Designing a nanobody against an IrrE N-terminal-like protein

The surface this nanobody covers is a patchwork of helices and loops, rich in aspartate and glutamate, with a few exposed hydrophobic side chains. It belongs to an IrrE N-terminal-like domain-containing protein from Nocardioides. Every structure and binding effect here is computed, not measured.

The target sequence: MVSRWNPWRAVARRPDVTVVFDDPGEGNVGILDLRTRTITLCPTLLQDERRSTLTHELVHLERGSPCAPGDWEEREVARIAAGRIIPLPALVEAVKWSDHLEEQALELWVDEDTVRVRLRHLTDRERAELSQARAARDGLETSDGPTLAP

The starting nanobody: QVQLQQSGGGLVQAGGSLRLSCAASGRSSYSYSTGWFRQAPGKEREFVGGIRSRGSSATYADSVRGRFTISRDDAKATVYLQMNSLKPEDTAVYYCATIRISSSSVGRRRSHIWGQGTQVTVSS

The two are predicted to dock like this:
């Protein structure tokens, strides 16, 4: 795990924000009440899921967007949240160790959906860096070896 | 699709122990958190505890903390609930369930795939 940003530290610096553990309703895993500045997290979430969900709700708070906005705002929040909790250097390391989403999520200490969102929204520059990291990993495995003899 | 098969359970005297099993079949890549829930007669289903899809970190409801332990065997794709120091209040149908979280246009939502349920009866 190489992530440096921590949503619990971020929320601790916001004394105006309350986090409660309760059923957010409607199958949601978290919800923000922007009026009361209260983040509700589902109590059945495990730690990596809590980290991911809290980050998502903090991005809603920062953007002033309620948790049931339109299609575009929810996608934008998800993109920003995934990028925040998974910086590019951490993502590069996770990809170098495994191509399996489950193993990447474990290394990054986030849920698998957050990794999926991060990978779906790579910039061209980020995509190039991941490709270079994979090639370097694969080149090391195949230097002088017969494994890449097609 | 993932399917959950439960086993274990039965009748036990207060103070006794039982181990429940929840075996997953289907996809070999297991990407879900697994939770244990219980429902006593006339009551709503309640969360007992859960464990991540990988690793050993687990979370427990206050009513069972220190008495119940959740573990997993990745080779068998099986999650266990070890119940010790059982009390008559623990009598319930116990369910395991996957917890799947997905991002969508309406937010982050969860869904469950449920096991069939296992009766646990603790006699006083």
């Amino acid at each position: 795990m190489v992530s440096r940003w921590n949503p619990w530290r971020a929320v601790a610096r916001r004394p105006d924000v309350t986090v409660v553990f309760d059923d957010p309703g409607e199958g949601n895993v978290g919800i923000l009440d922007l009026r009361t500045r209260t983040i509700t997290l589902c109590p059945t979430l495990l730690q990596d899921e809590r980290r991911s969900t809290l980050t998502h709700e903090l991005v809603h708070l920062e953007r002033g967007s309620p948790c049931a906005p339109g299609d575009w705002e929810e996608r934008e929040v998800a993109r920003i949240a995934a990028g925040r909790i998974i910086p590019l250097p951490a993502l590069v390391e996770a990809v170098k160790w495994s191509d399996h989403l489950e193993e990447q999520a474990l290394e990054l200490w986030v849920d698998e959906d957050t990794v999926r969102v991060r990978l779906r929204h790579l910039t061209d520059r980020e995509r190039a860096e991941l490709s270079q990291a994979r090639a370097a990993r694969d080149g090391l495995e195949t230097s002088d070896g017969p494994t890449l003899a097609p | 699709q993932v399917q959950l098969q439960q086993s274990g359970g039965g009748l036990v005297q207060a103070g006794g122990s039982l181990r429940l099993s929840c075996a997953a079949s289907g996809r070999s890549s297991y990407s879900y958190s697994t939770g244990w829930f219980r429902q006593a007669p006339g009551k709503e289903r309640e969360f007992v505890g859960g464990i991540r899809s990988r690793g050993s970190s687990a979370t427990y409801a206050d009513s069972v903390r220190g008495r119940f332990t959740i573990s997993r065997d990745d080779a068998k794709a099986t999650v266990y609930l070890q119940m010790n120091s059982l009390k008559p209040e623990d009598t319930a149908v116990y369910y395991c369930a996957t917890i799947r979280i997905s991002s969508s246009s309406v937010g982050r939502r969860r869904s469950h795939i449920w096991g069939q349920g296992t009766q646990v009866t603790v006699s006083s």

Numbering is sequential along each chain, not by an antibody scheme. Mutations are always in the binder, and each mutant is compared with the parent, the best design so far.

We begin with Arg110→Gln in CDR3. The arginine pairs its backbone with the target's Gly27, packs on Val29 and Cys42, and hydrogen-bonds to Thr44. Predicted affinity rises, and this mutant becomes the parent. Glutamine keeps only the Gly27 and Val29 contacts, while the binder's Arg109 gains a salt bridge to the target's Glu26. A shorter, neutral side chain may let its neighbor settle better.

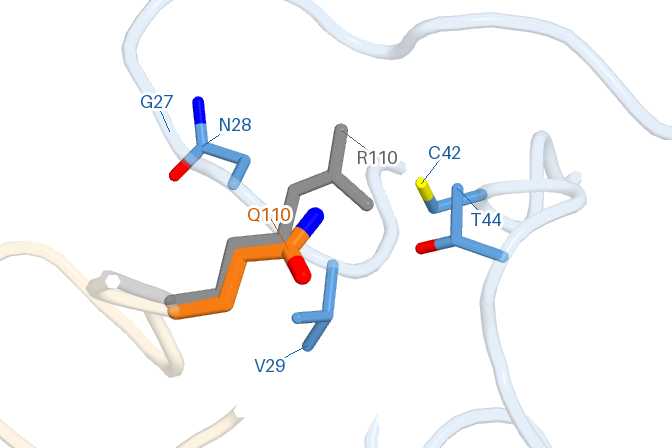
Arg110→Gln near the target's Gly27, Val29 and Thr44, with the old side chain gray, the new one orange and target residues blue. In every panel, a dashed line is a polar contact in that particular model; the discussion ignores those that don't recur across predictions.

Next come Ile51→Pro, Ser102→Thr and Arg109→Glu. The first two residues graze the target's Leu46 and Asp113, while Arg109 grips Glu26 through Asn28. The predicted interaction is far weaker, with no reliable docking, so the parent stays. Glutamate could repel Glu26 and proline could distort CDR2, but the effects can't be separated.

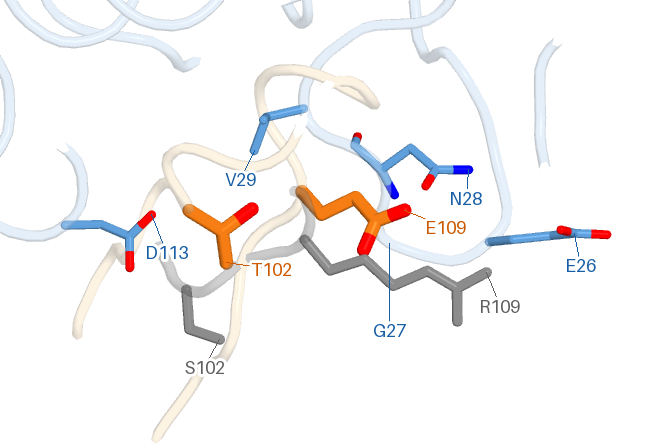
Arg109→Glu and Ser102→Thr, overlaid on the parent's pose, near the target's Glu26, Asn28 and Asp113.

Gly50→Asn, Ser103→Tyr and Gly107→Phe replace glycines that skim the target's Leu46 and Glu74, and a serine hydrogen-bonded to Asp113. The binder is predicted to bind no differently, and the parent is kept. Asn50 hydrogen-bonds to the backbone of the target's Thr44, Tyr103 loses the Asp113 bonds, and Phe107 finds no steady partner. Gains and losses may cancel.

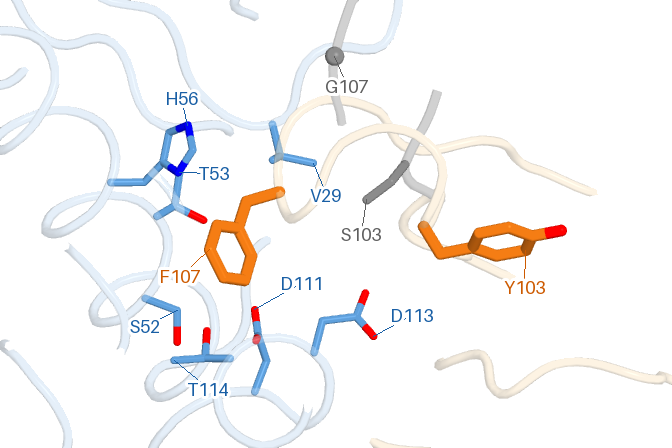
Gly107→Phe and Ser103→Tyr near the target's His56 and Asp113, with the parent overlaid on the new pose.

Ile101→His, Ser104→Lys and Arg109→Asn alter an isoleucine resting on the target's Val29 and Glu49, a serine brushing Glu74, and the arginine at Glu26. Predicted binding deteriorates sharply, leaving no dependable pose, and the mutant is dropped. Losing hydrophobic packing or the salt bridge could each be responsible.

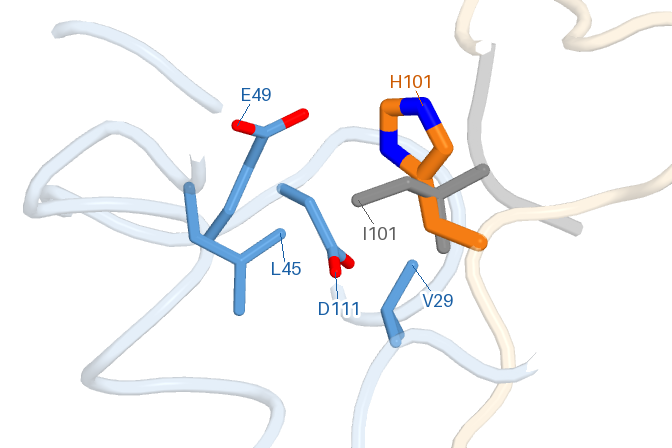
Ile101→His beside the target's Val29, Leu45 and Glu49.

Ser103→Leu, on its own, replaces the serine bonded to the target's Asp113. The variant shows essentially unchanged predicted binding and isn't kept. Leucine lies against the target's Glu74, Arg75 and Ala78, which may offset the lost Asp113 bonds and a looser grip by the binder's Arg109.

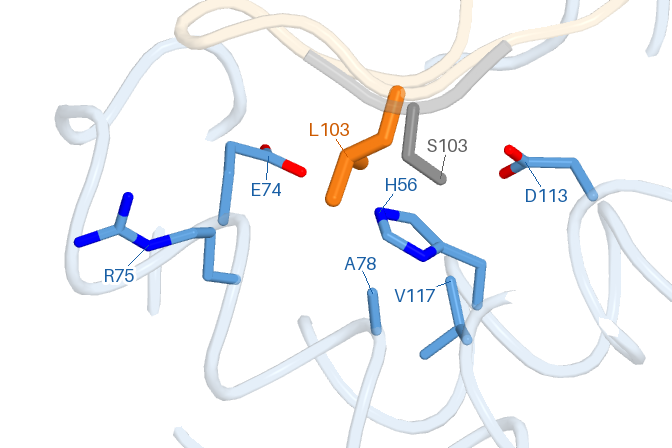
Ser103→Leu among the target's Glu74, Arg75, Ala78 and Asp113.

Arg54→Thr, Ile101→Phe and Ser102→Ile change a salt bridge to the target's Glu103, the packing on Val29 and Glu49, and a faint contact with Asp113. The modelled hold is much looser, and the parent stands. No trustworthy complex emerges, perhaps because charge is lost or CDR3 becomes crowded.

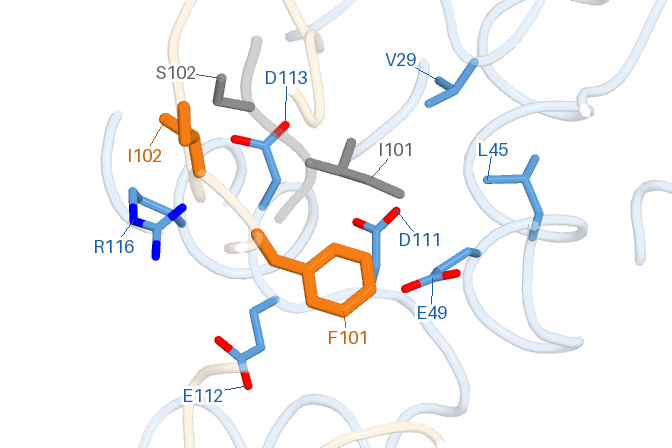
Ile101→Phe and Ser102→Ile, overlaid on the parent's pose, near the target's Val29, Glu49 and Asp113.

Tyr30→Thr, Arg52→Lys and Ile101→Tyr involve a tyrosine grazing the target's His100 and Glu102, an arginine packed on Leu46 and salt-bridged to Asp48, and the isoleucine on Val29. Predicted affinity falls steeply, without a credible pose, so these are discarded. Lysine preserves charge, so side-chain shape at 52 or 101 is a likelier culprit.

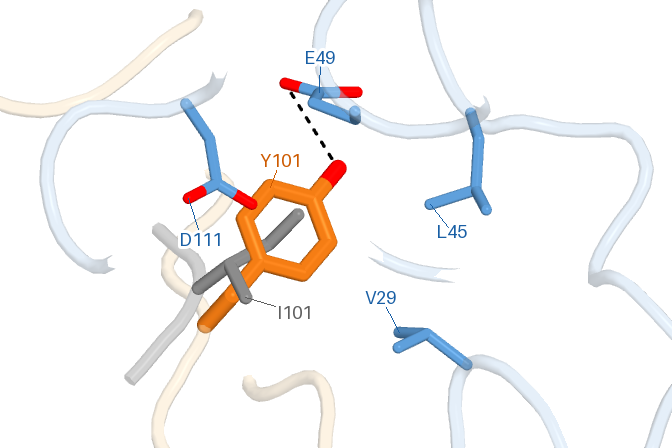
Ile101→Tyr beside the target's Val29, Leu45 and Glu49.

In Gly50→Met, Thr59→Ile and Ser105→Ile, the first two residues lie lightly against the target's Leu46, and the serine packs on Asp71. The computed interaction is weaker, and the parent remains. Ile105 still meets Asp71, but the binder's Phe47 leaves the target's Thr44 and its Arg52 loses Asp48. Added bulk may nudge this face away.

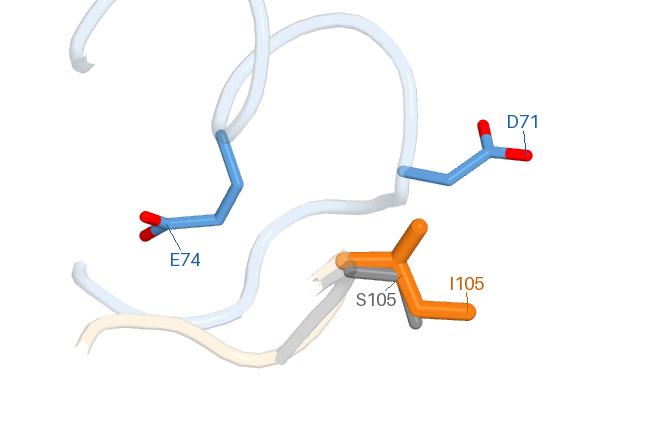
Ser105→Ile beside the target's Asp71 and Glu74.

Arg52→Ile, Gly55→Ile and Thr59→Trp replace the partner of the target's Asp48 and residues skimming Leu106 and Leu46. The binder is expected to bind far worse and has no convincing placement, so none is kept. Isoleucine cannot form the salt bridge, and the larger neighbors may clash.

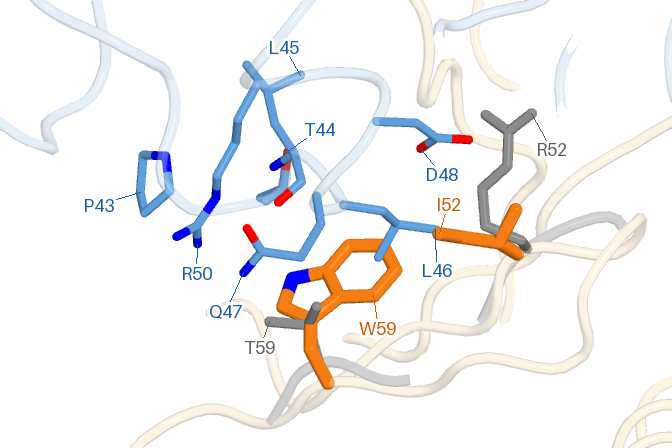
Arg52→Ile and Thr59→Trp, overlaid on the parent's pose, near the target's Leu46 and Asp48.

Ser102→Gly trims a residue that only brushes the target's Asp113. Predicted binding deteriorates drastically, no reliable pose is found, and serine stays. So faint a contact doesn't explain this. Serine may help shape CDR3, which would also fit the earlier mutants carrying threonine or isoleucine here.

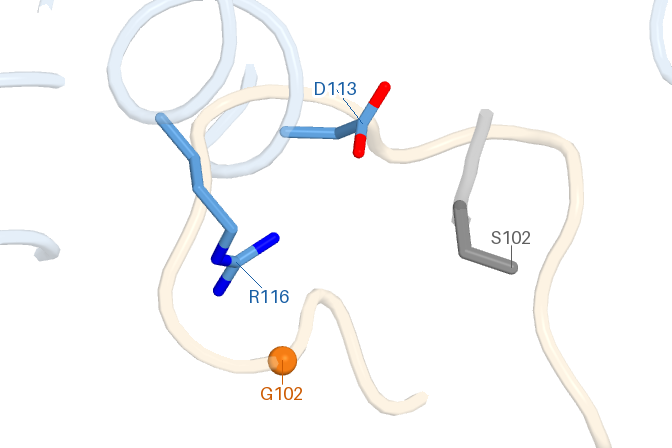
Ser102→Gly, overlaid on the parent's pose, near the target's Asp113 and Arg116.

Ser57→Glu, Ser103→Val and Ser104→Thr change serines that respectively lack a steady contact, bond to the target's Asp113, and graze Glu74. The variant shows better predicted binding and becomes the parent. Glu57 packs on the target's Leu46 and Gln47 and hydrogen-bonds to the Gln47 backbone, despite the like-charged Asp48 nearby. Val103 meets Ala78 while keeping the backbone bond to Asp113, and Thr104 still grazes Glu74. Together these apparently outweigh salt bridges lost by the binder's Arg108 and Arg109.

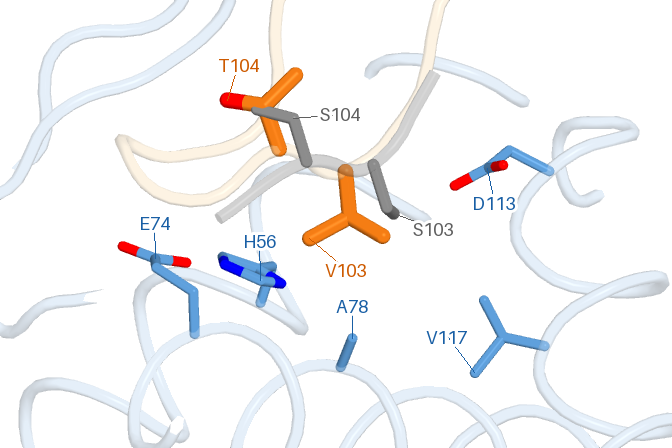
Ser103→Val and Ser104→Thr near the target's Glu74, Ala78 and Asp113.

Ser53→Trp enlarges a residue just within reach of the target's Glu102 and Glu112. The predicted hold is looser, so serine is retained. Tryptophan packs on Glu103, but the binder's Glu57 slips off the target's Leu46, suggesting that the ring displaces CDR2.

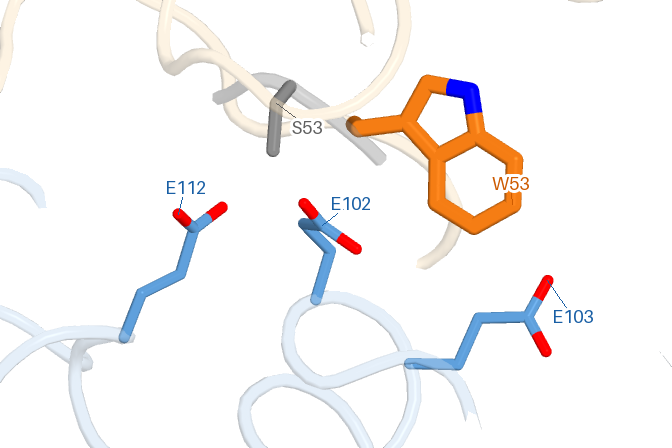
Ser53→Trp among the target's Glu102, Glu103 and Glu112.

Ser33→Thr, Gly50→Phe and Ser53→Lys affect light contacts, the first two with the target's Leu46 and the third with Glu102 and Glu112. Computed affinity falls a long way, and the parent stays. Lys53 gains a salt bridge to Glu112, but Thr33 and Phe50 hold nothing steadily, and the binder's Phe47 and Arg52 lose their links to the target's Thr44 and Asp48. This echoes the Met50 mutant, hinting at crowding.

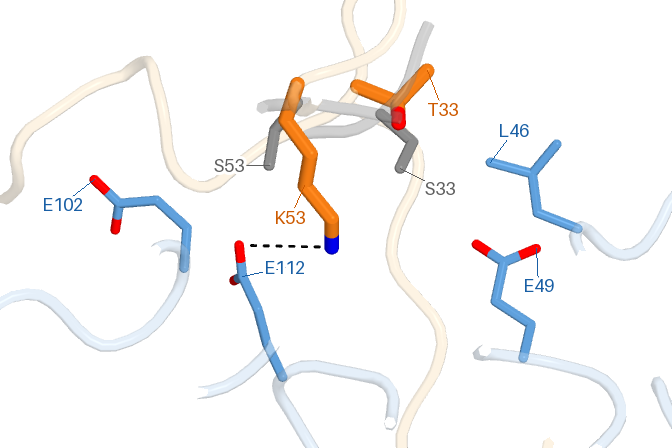
Ser53→Lys and Ser33→Thr near the target's Leu46, Glu49 and Glu112.

Arg54→Asn, Val103→Met and Arg108→Gln replace the partners of the target's Glu103, Ala78 and Asp111. Arg108 also pairs its backbone with Val29 and lies along Ser52, Thr53 and His56. The predicted interaction is much weaker, with no dependable docking, and the mutant is set aside. Removing positive charge opposite an acidic surface is a plausible cause.

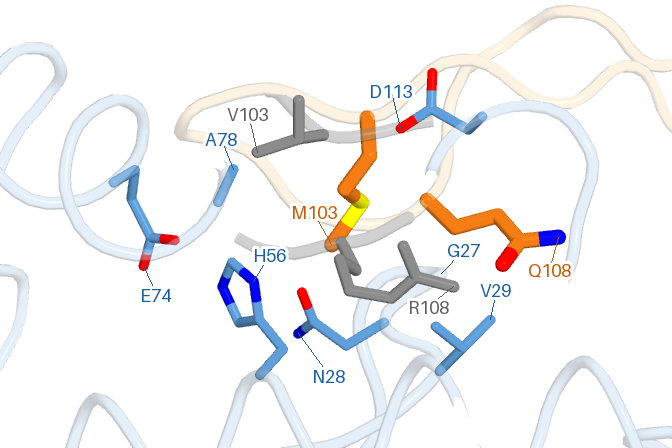
Arg108→Gln and Val103→Met, overlaid on the parent's pose, near the target's Val29, His56 and Ala78.

Ser31→Thr, Arg52→Leu and Ala58→Gly alter slight contacts with the target's Glu112 and Leu46, plus the arginine spanning Leu46, Leu106 and Asp48. The binder is predicted to bind far worse, lacking a credible pose, and the parent is unchanged. Leucine can pack but cannot pair with a carboxylate, though the other mutations may contribute.

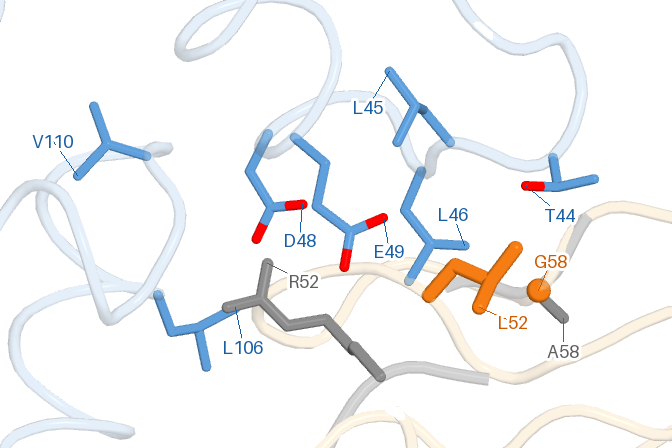
Arg52→Leu and Ala58→Gly, overlaid on the parent's pose, near the target's Leu46, Asp48 and Leu106.

Tyr30→Gly, Tyr32→Thr and Val106→Ser replace CDR1 tyrosines that now have no steady contact and a valine grazing the target's Asn28 and Glu74. Predicted binding improves, making this the parent. Thr32 hydrogen-bonds to the target's Glu49, Gly30 skims Glu112 and Arg116, and Ser106 also brushes Ala68, although the binder's Arg54 loses its Glu103 salt bridge. Shedding the rings may let CDR1 approach more closely.

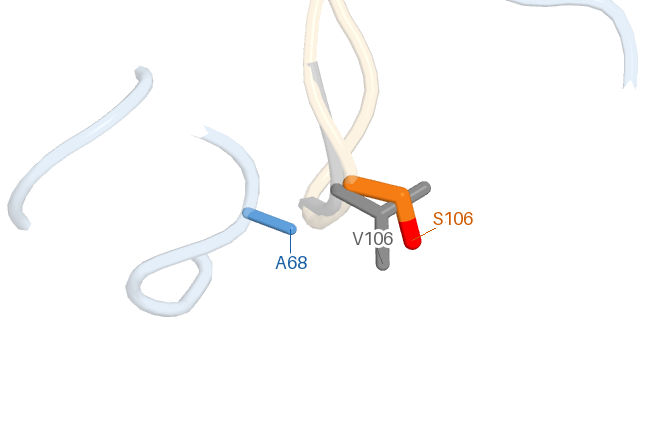
Val106→Ser beside the target's Ala68.

Thr34→Ile changes a CDR1 residue with no steady target contact. The variant shows poorer predicted binding and isn't kept. Isoleucine makes no steady contact either, and the binder's Ser33 even gains a hydrogen bond to the target's Glu49, so the contacts don't explain the loss.

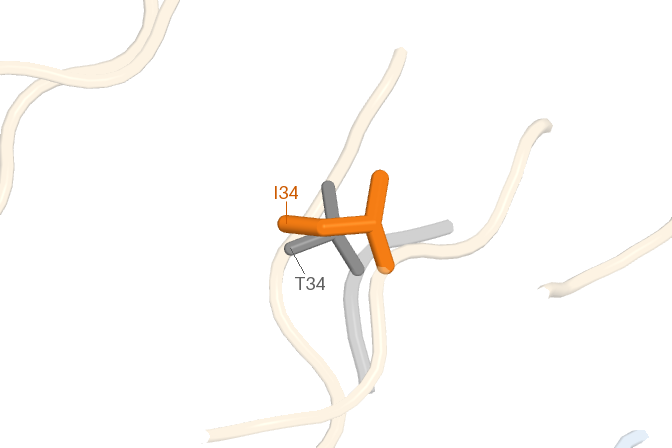
Thr34→Ile, with no target residue close enough to draw.

The best design overall carries Tyr30→Gly, Tyr32→Thr, Ser57→Glu, Ser103→Val, Ser104→Thr, Val106→Ser and Arg110→Gln. It is predicted to bind far better than the start, with a confidently modelled interface.

Its sequence: QVQLQQSGGGLVQAGGSLRLSCAASGRSSGSTSTGWFRQAPGKEREFVGGIRSRGSEATYADSVRGRFTISRDDAKATVYLQMNSLKPEDTAVYYCATIRISVTSSGRRQSHIWGQGTQVTVSS

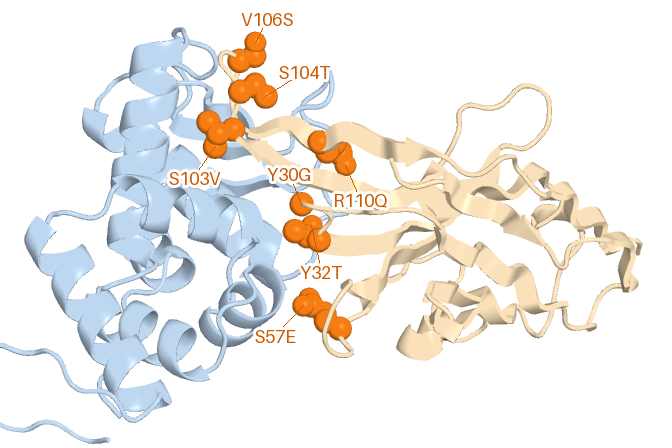
The final complex, with the target pale blue, the binder pale orange and side chains that differ from the start as orange spheres.

The predictions favor binder arginines at 52, 54 and 108, facing the target's Asp48, Glu102 and Asp111, and at 109 along Glu26 to Asn28. They favor backbone pairing from binder positions 108 and 110 to the target's Val29 and Gly27, with glutamine preferred to arginine at 110. Compact hydrophobic residues suit 101 and 103, against the target's Val29 and Ala78, though 103 is more forgiving. The binder's Phe47 covers the target's Thr44, while Thr32 and Glu57 supply hydrogen bonds to Glu49 and Gln47.

The predictions disfavor large hydrophobic side chains at binder positions 50 and 53, rings at 101, and replacing Ser102 or Thr34 despite how little they touch. The evidence is firmest at 34, 53, 102 and 110, where mutations stand alone; the case for the arginines and Ile101 rests on their contacts and on combined mutants.